Client: The target is an anti-sigma factor antagonist from Cyanobacteriota, with this sequence: MMSTQEFQLILLQPPERLDENGGSALETQLARLLPQKQALWVIDLAQVDFMDSAGLVSLVSGLKSARQIGCRLVLCNVQASVRLVLELTQLDSVFEIFDSL

The starting minibinder is: SRAIEEIREIGERLAKAKEEEIGGLMSRLERVVLENIDKKELAEEIIPKLDEALELVAKRMEEEGEDEMDPLVLIALIGMIKKLIRLVEEKRAQ

Consultant: The structures, and every verdict on whether binding rises, falls or holds, are computed rather than measured.

Client: What happens with A76V and L87V, both in the binder's helix 4?

Consultant: This candidate ranks far worse than its parent, the starting design. In the parent, binder Ala76 sits against target Val60 and Leu91, while binder Leu87 only grazes target Leu88. With both valines, no reliable binding arrangement emerges. A branched side chain may crowd position 76, but the two substitutions cannot be judged separately.

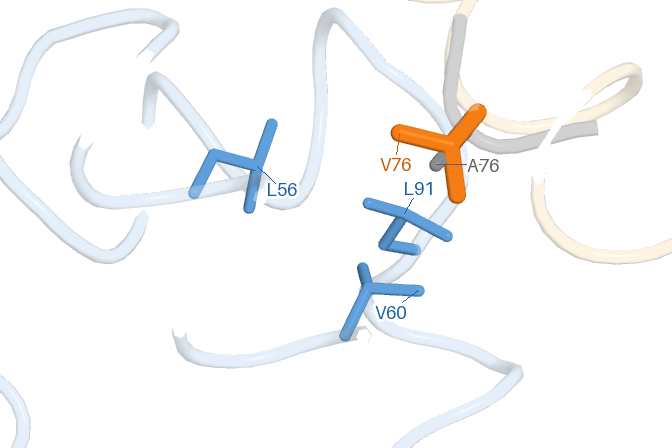
A76V, with the old side chain in gray, the new one in orange, and target Leu56, Val60 and Leu91 in blue. These views use one predicted model apiece and draw its polar contacts as dashes; the discussion ignores those that don't recur across predictions.

Client: How about E19K in helix 2 with K83R in helix 4?

Consultant: That is a large predicted loss. The parent's Glu19 forms a salt bridge with target Lys64, and its Lys83 lies against target Leu88 and Thr89. The candidate has no dependable placement. Lysine at 19 would turn attraction into repulsion, a plausible cause, though the bulkier arginine may contribute.

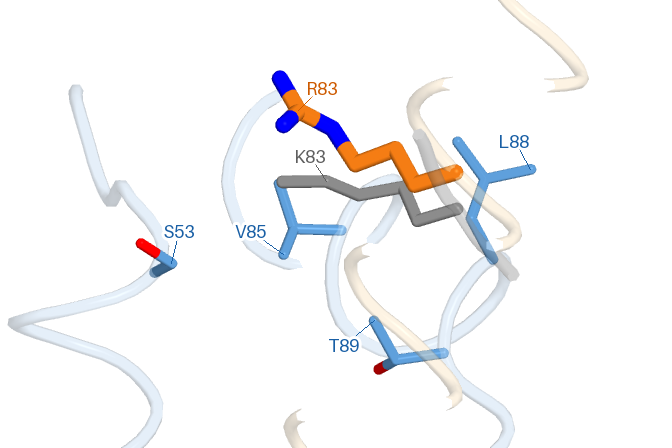
K83R beside target Ser53, Val85, Leu88 and Thr89.

Client: What does V73L do in helix 4?

Consultant: Predicted binding is improved, and this candidate becomes the parent. Binder Val73 only skims target Val60 and Lys64, whereas Leu73 settles against Val60. Binder Ile22 also gains contact with target Val57. Leucine's extra carbon probably lets it reach a nonpolar surface that valine falls short of.

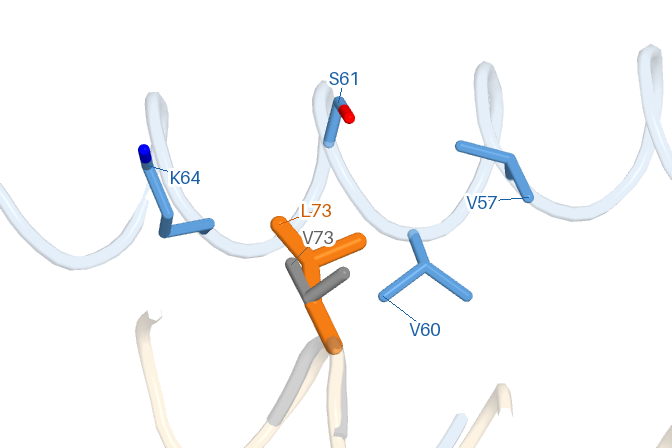
V73L with target Val57, Val60, Ser61 and Lys64.

Client: And L72N, one residue along?

Consultant: Predicted affinity is far lower. Binder Leu72 nestles among target Val60, Leu63 and Lys64, and with asparagine the complex cannot be modelled with confidence. The two side chains are similar in size, so the likely problem is burying a polar amide against a largely hydrocarbon surface.

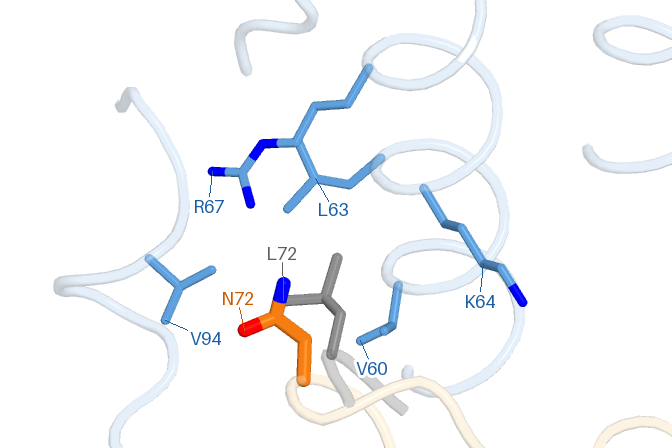
L72N among target Val60, Leu63, Lys64, Arg67 and Val94.

Client: How does A76G fare?

Consultant: It ranks far worse. The methyl group of binder Ala76 meets target Val60 and Leu91, and without it no trustworthy complex appears. Glycine could both leave a gap and loosen helix 4, since it makes the backbone more flexible.

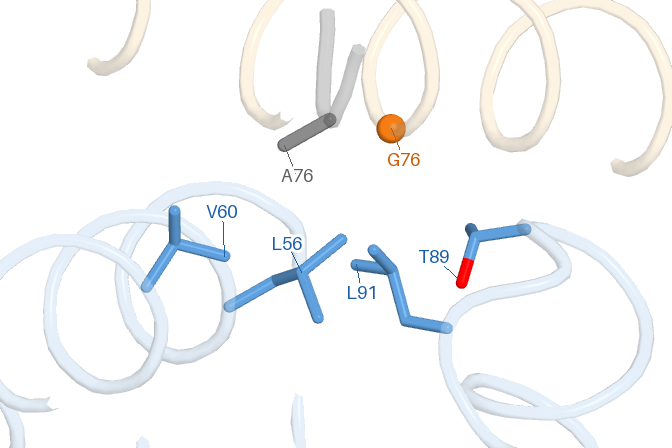
A76G facing target Leu56, Val60, Thr89 and Leu91.

Client: What about E19F together with D70Y, in the loop before helix 4?

Consultant: Predicted binding is sharply reduced. Both acidic binder residues engage target Lys64, Glu19 through its salt bridge and Asp70 by resting against it. The aromatic pair leaves the binder's placement uncertain. Removing two negative charges near that lysine may be the cost, although added bulk could matter too.

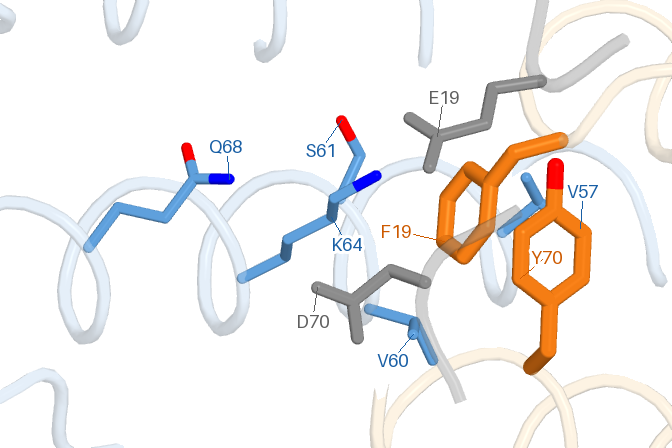
E19F and D70Y near target Val57, Val60, Ser61, Lys64 and Gln68.

Client: And E19I with L73F?

Consultant: This one ranks worse, so the parent stays. Binder Ile19 gives up the salt bridge and only brushes target Val57 and Ser61, while binder Phe73 spreads from target Val60 onto Ser61 and Lys64. Binder Arg86 gains a hydrogen bond to the backbone of target Leu88. However, binder Ile22 leaves target Val57, and binder Glu30 loses its bond to the backbone of target Ser53, along with its closeness to the like-charged target Asp52. The gains apparently do not repay the losses.

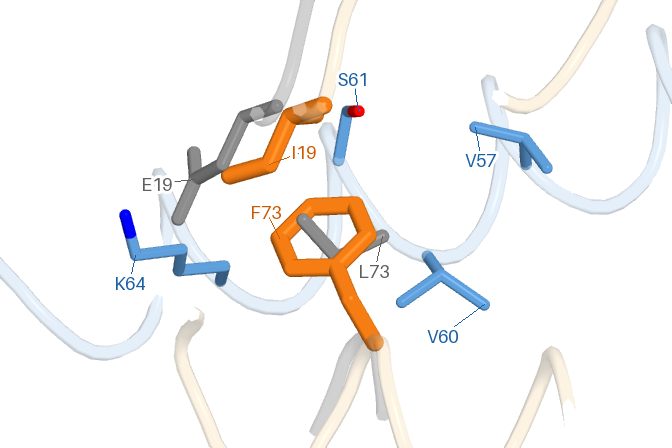
E19I and L73F with target Val57, Val60, Ser61 and Lys64.

Client: What if L73F comes with L72F?

Consultant: The predicted loss is large. Binder Phe72 keeps target Leu63 but trades Val60 and Lys64 for Arg67 and Val94. Binder Phe73 covers target Val57, Val60, Ser61 and Lys64. Meanwhile binder Ile22 and Ala76 lose target Val57 and Val60, respectively, suggesting that the rings prop the surfaces apart.

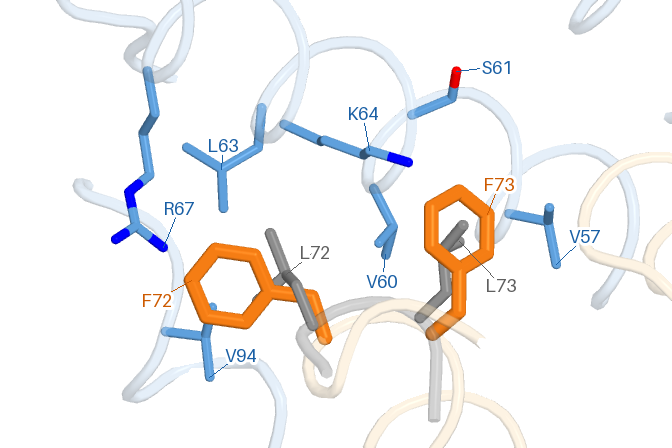
L72F and L73F among target Val57, Val60, Leu63, Lys64, Arg67 and Val94.

Client: And L72F alone?

Consultant: It ranks far worse than the parent. The fit of binder Leu72 against target Val60, Leu63 and Lys64 gives way to an unreliable model. This substitution is damaging by itself, so the site seems to select for shape as well as hydrophobicity.

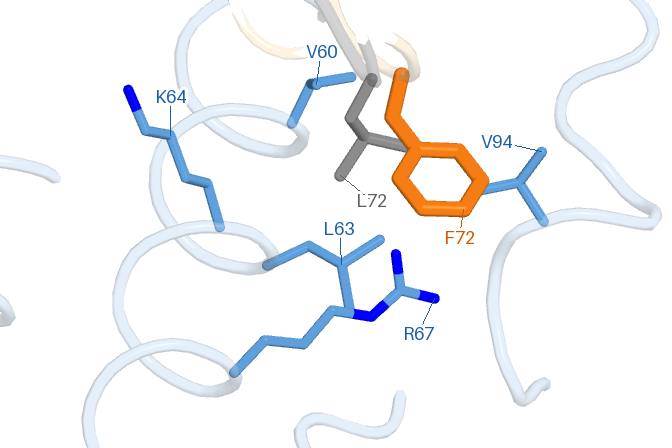
L72F beside target Val60, Leu63, Lys64, Arg67 and Val94.

Client: What comes of G79K in helix 4?

Consultant: Predicted affinity is lower. Binder Gly79 hardly meets target Leu88 and Thr89, whereas Lys79 lies along target Thr89 and Leu91. Binder Leu73 adds target Ser61, and binder Arg86 bonds to the backbone of target Leu88. These added contacts do not explain the loss, though a charge beside a nonpolar patch might be costly.

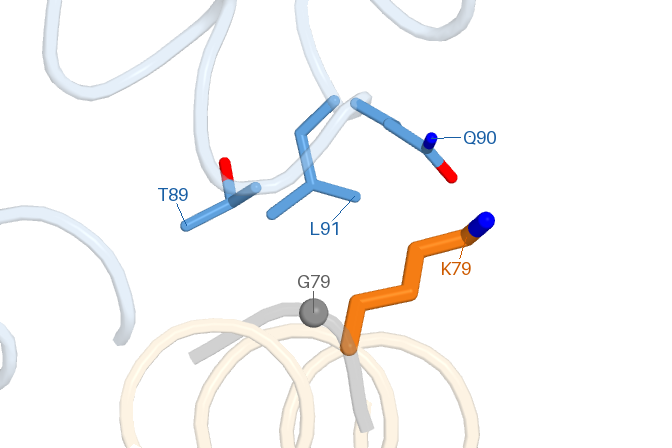
G79K next to target Thr89, Gln90 and Leu91.

Client: How does A76S compare with the parent?

Consultant: Predicted binding is reduced. Binder Ser76 touches target Val60 and Leu91 just as alanine does, so the difference probably lies in chemistry: a hydroxyl gives up water to sit against side chains that cannot hydrogen-bond with it.

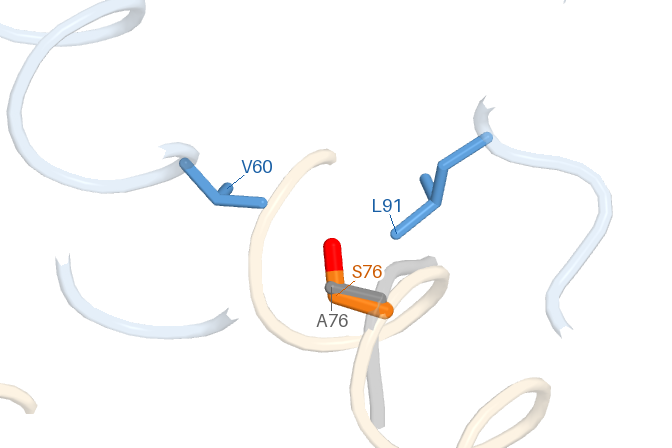
A76S with target Val60 and Leu91.

Client: What is the result for L72V?

Consultant: A large predicted loss. Binder Val72 retains target Val60 but no longer reaches Leu63 or Lys64. Although binder Leu73 picks up target Val57, binder Ala76 loses target Val60 and binder Lys83 loses target Thr89. Valine appears too short here, just as phenylalanine appears too bulky and asparagine too polar.

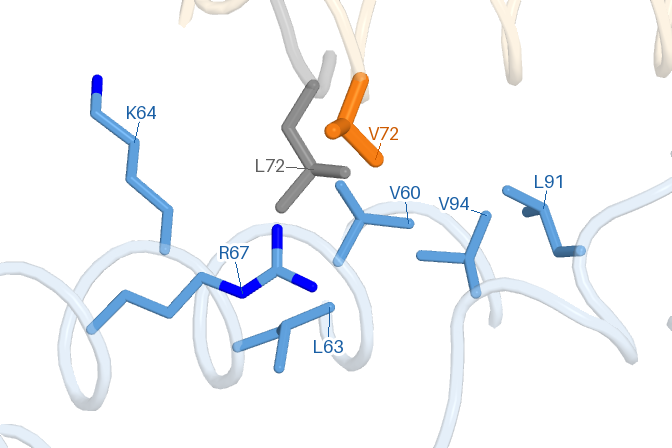
L72V amid target Val60, Leu63, Lys64, Arg67, Leu91 and Val94.

Client: What about I22L and M26F in helix 2?

Consultant: The pair ranks far worse. In the parent, binder Ile22 contacts target Val57 and binder Met26 contacts target Ser53. The candidate yields no convincing complex. A rigid ring may not fit where flexible methionine does, but that substitution is not isolated.

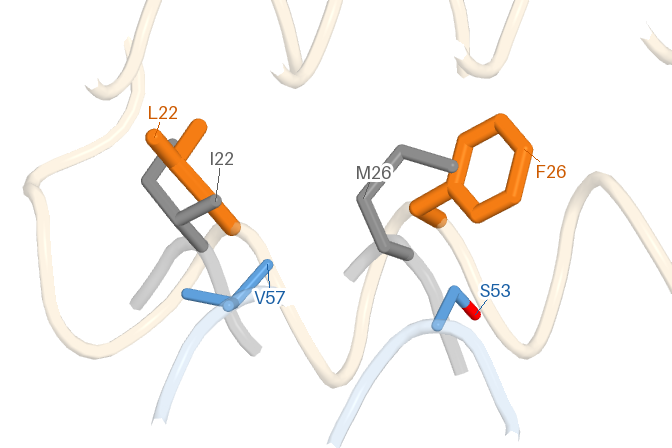
I22L and M26F near target Ser53 and Val57.

Client: And L73R with I75T in helix 4?

Consultant: Predicted affinity is much lower. The parent's Leu73 rests on target Val60, and its Ile75 lightly touches target Leu91. The new contacts cannot be read, because the docking is uncertain. Both substitutions add polarity near nonpolar target residues, and either could be responsible.

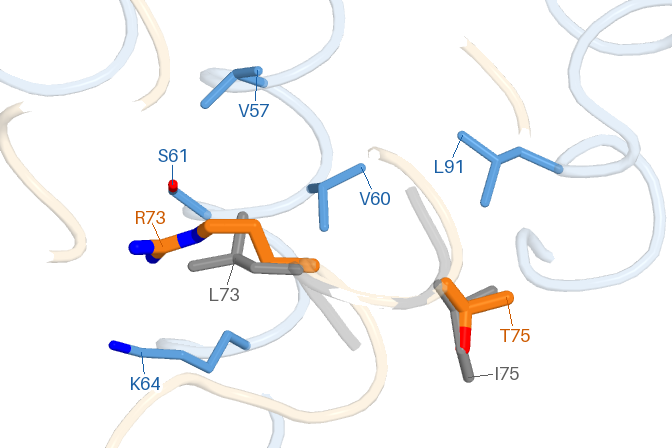
L73R and I75T laid onto the parent's pose, with target Val57, Val60, Ser61, Lys64 and Leu91.

Client: How does M80Q do, further along that helix?

Consultant: It ranks worse. Binder Met80 lies across target Ser53, Leu56 and Val57. Glutamine keeps the first two and hydrogen-bonds to Ser53, but drops Val57. Binder Met26 also loses target Ser53, and binder Leu72 exchanges target Val60 for Arg67. The new hydrogen bond seems a poor trade for nonpolar packing.

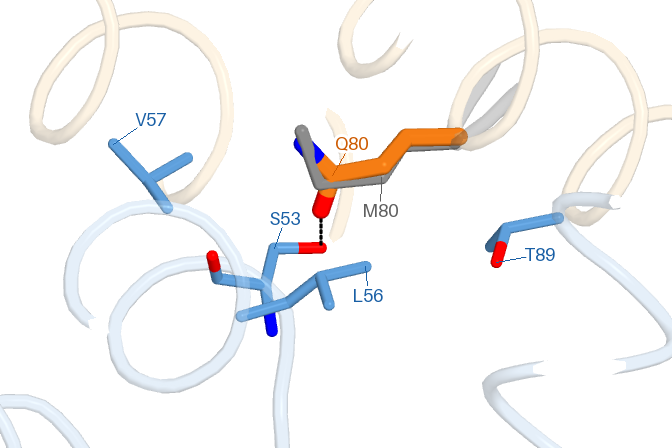
M80Q with target Ser53, Leu56, Val57 and Thr89.

Client: What does E19G do?

Consultant: Predicted binding is greatly reduced. The salt bridge to target Lys64 disappears, and binder Gly19 makes no lasting contact. Binder Ile22 and Leu72 lose target Val57 and Val60, respectively, although binder Arg86 gains the backbone bond to target Leu88. Both the missing charge and a more flexible helix 2 could contribute.

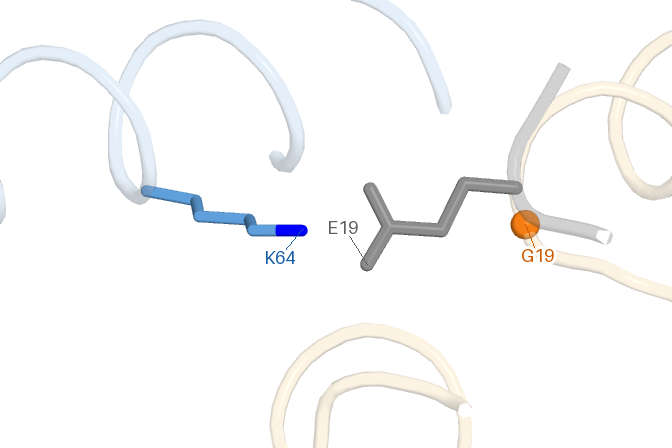
E19G and target Lys64.

Client: What about I22L with S27G, both in helix 2?

Consultant: That gives a predicted gain, and both substitutions join V73L in the new parent. Binder Leu22 touches target Val57 more lightly than isoleucine does. Binder Ser27 grazes target Glu20 and Ala54, while Gly27 grazes target Ser53 and Ala54. The added contacts lie elsewhere: binder Glu19 hydrogen-bonds to target Ser61, binder Leu73 meets that same serine, and binder Met26 reaches target Val57. Helix 2 may be seating better, but neither substitution can take the credit alone.

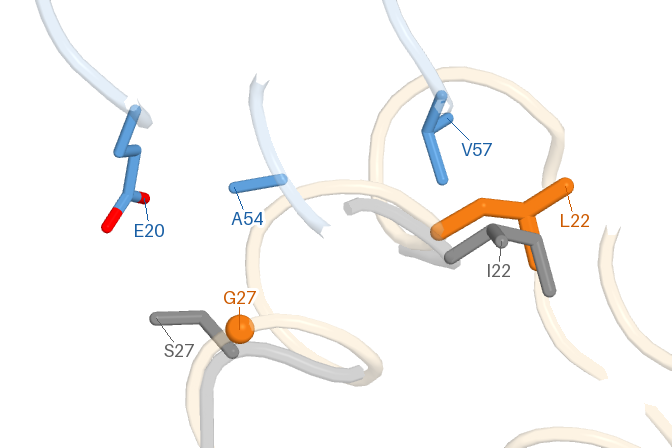
I22L and S27G beside target Glu20, Ala54 and Val57.

Client: And E19H on that parent?

Consultant: It ranks far worse. Binder Glu19 bonds to target Ser61 and both leans on and pairs with target Lys64. Histidine keeps only a faint touch on that lysine, and binder Leu73 loses target Ser61. Together with the glycine result, this suggests that the site wants glutamate's charge and reach.

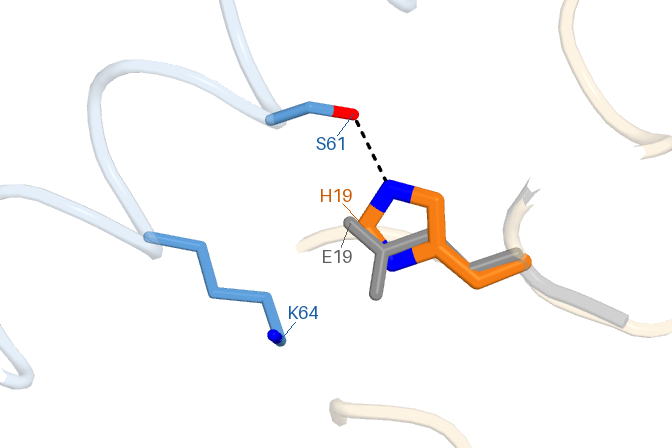
E19H with target Ser61 and Lys64.

Client: How do G24P in helix 2 and M80I in helix 4 fare together?

Consultant: Predicted affinity is higher, and both are kept. Binder Pro24 sits against target Glu20, which glycine scarcely reaches. Binder Ile80 holds target Ser53 and Leu56 but gives up methionine's contact with Val57. Glutamine also loses that contact, so staying nonpolar may matter more than keeping it. The gain could come from either substitution or both.

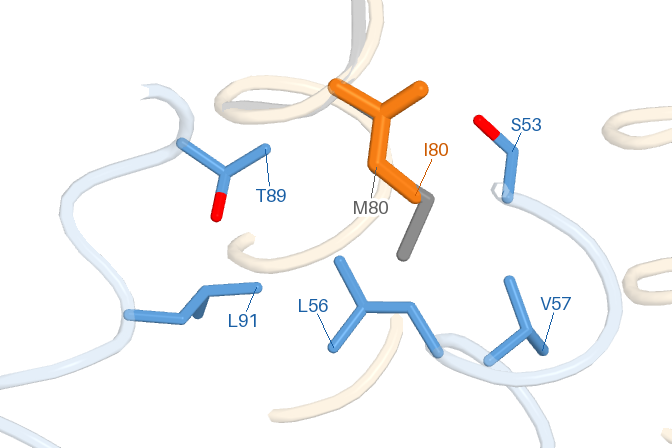
M80I among target Ser53, Leu56, Val57, Thr89 and Leu91.

Client: Which design is best overall?

Consultant: The one carrying I22L, G24P, S27G, V73L and M80I. It ranks far better than the start, and its interface is predicted with confidence. Its sequence is: SRAIEEIREIGERLAKAKEEELGPLMGRLERVVLENIDKKELAEEIIPKLDEALELVAKRMEEEGEDEMDPLLLIALIGIIKKLIRLVEEKRAQ

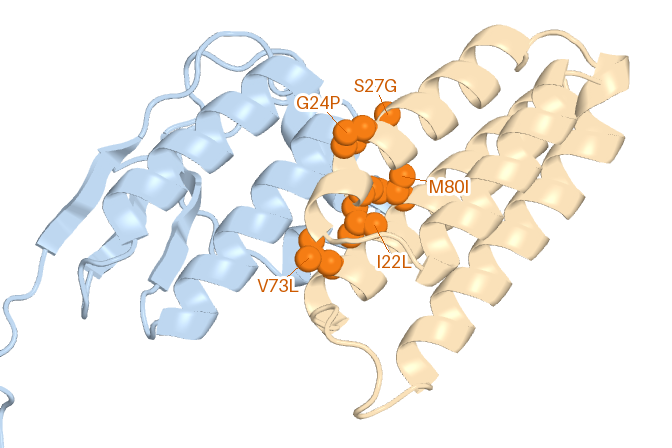
The whole final complex, with the target in pale blue, the binder in pale orange, and side chains that differ from the start as orange spheres.

Client: So what does this target want from a binder?

Consultant: The predictions favor a closely fitted nonpolar face on helix 4, covering target Leu56, Val60, Leu63 and Leu91. That means leucine at binder positions 72 and 73, alanine at 76, and isoleucine or methionine at 80. Beside this patch they favor binder Glu19, paired with target Lys64 and hydrogen-bonded to target Ser61. Binder Leu22 with Gly27, and Pro24 with Ile80, are supported only as pairs.

The modelled rim includes binder Met26 and Glu30 at target Ser53, binder Asp70 at target Lys64, and binder Lys83 and Arg86 at target Leu88, though none is varied alone. The Arg86 bond also appears in candidates that rank worse, so an added contact is no guarantee of a predicted gain.

The predictions argue against replacing binder Glu19, shrinking or enlarging Leu72, stripping the methyl from Ala76, placing lysine at 79, or putting polar side chains at 72, 76 or 80.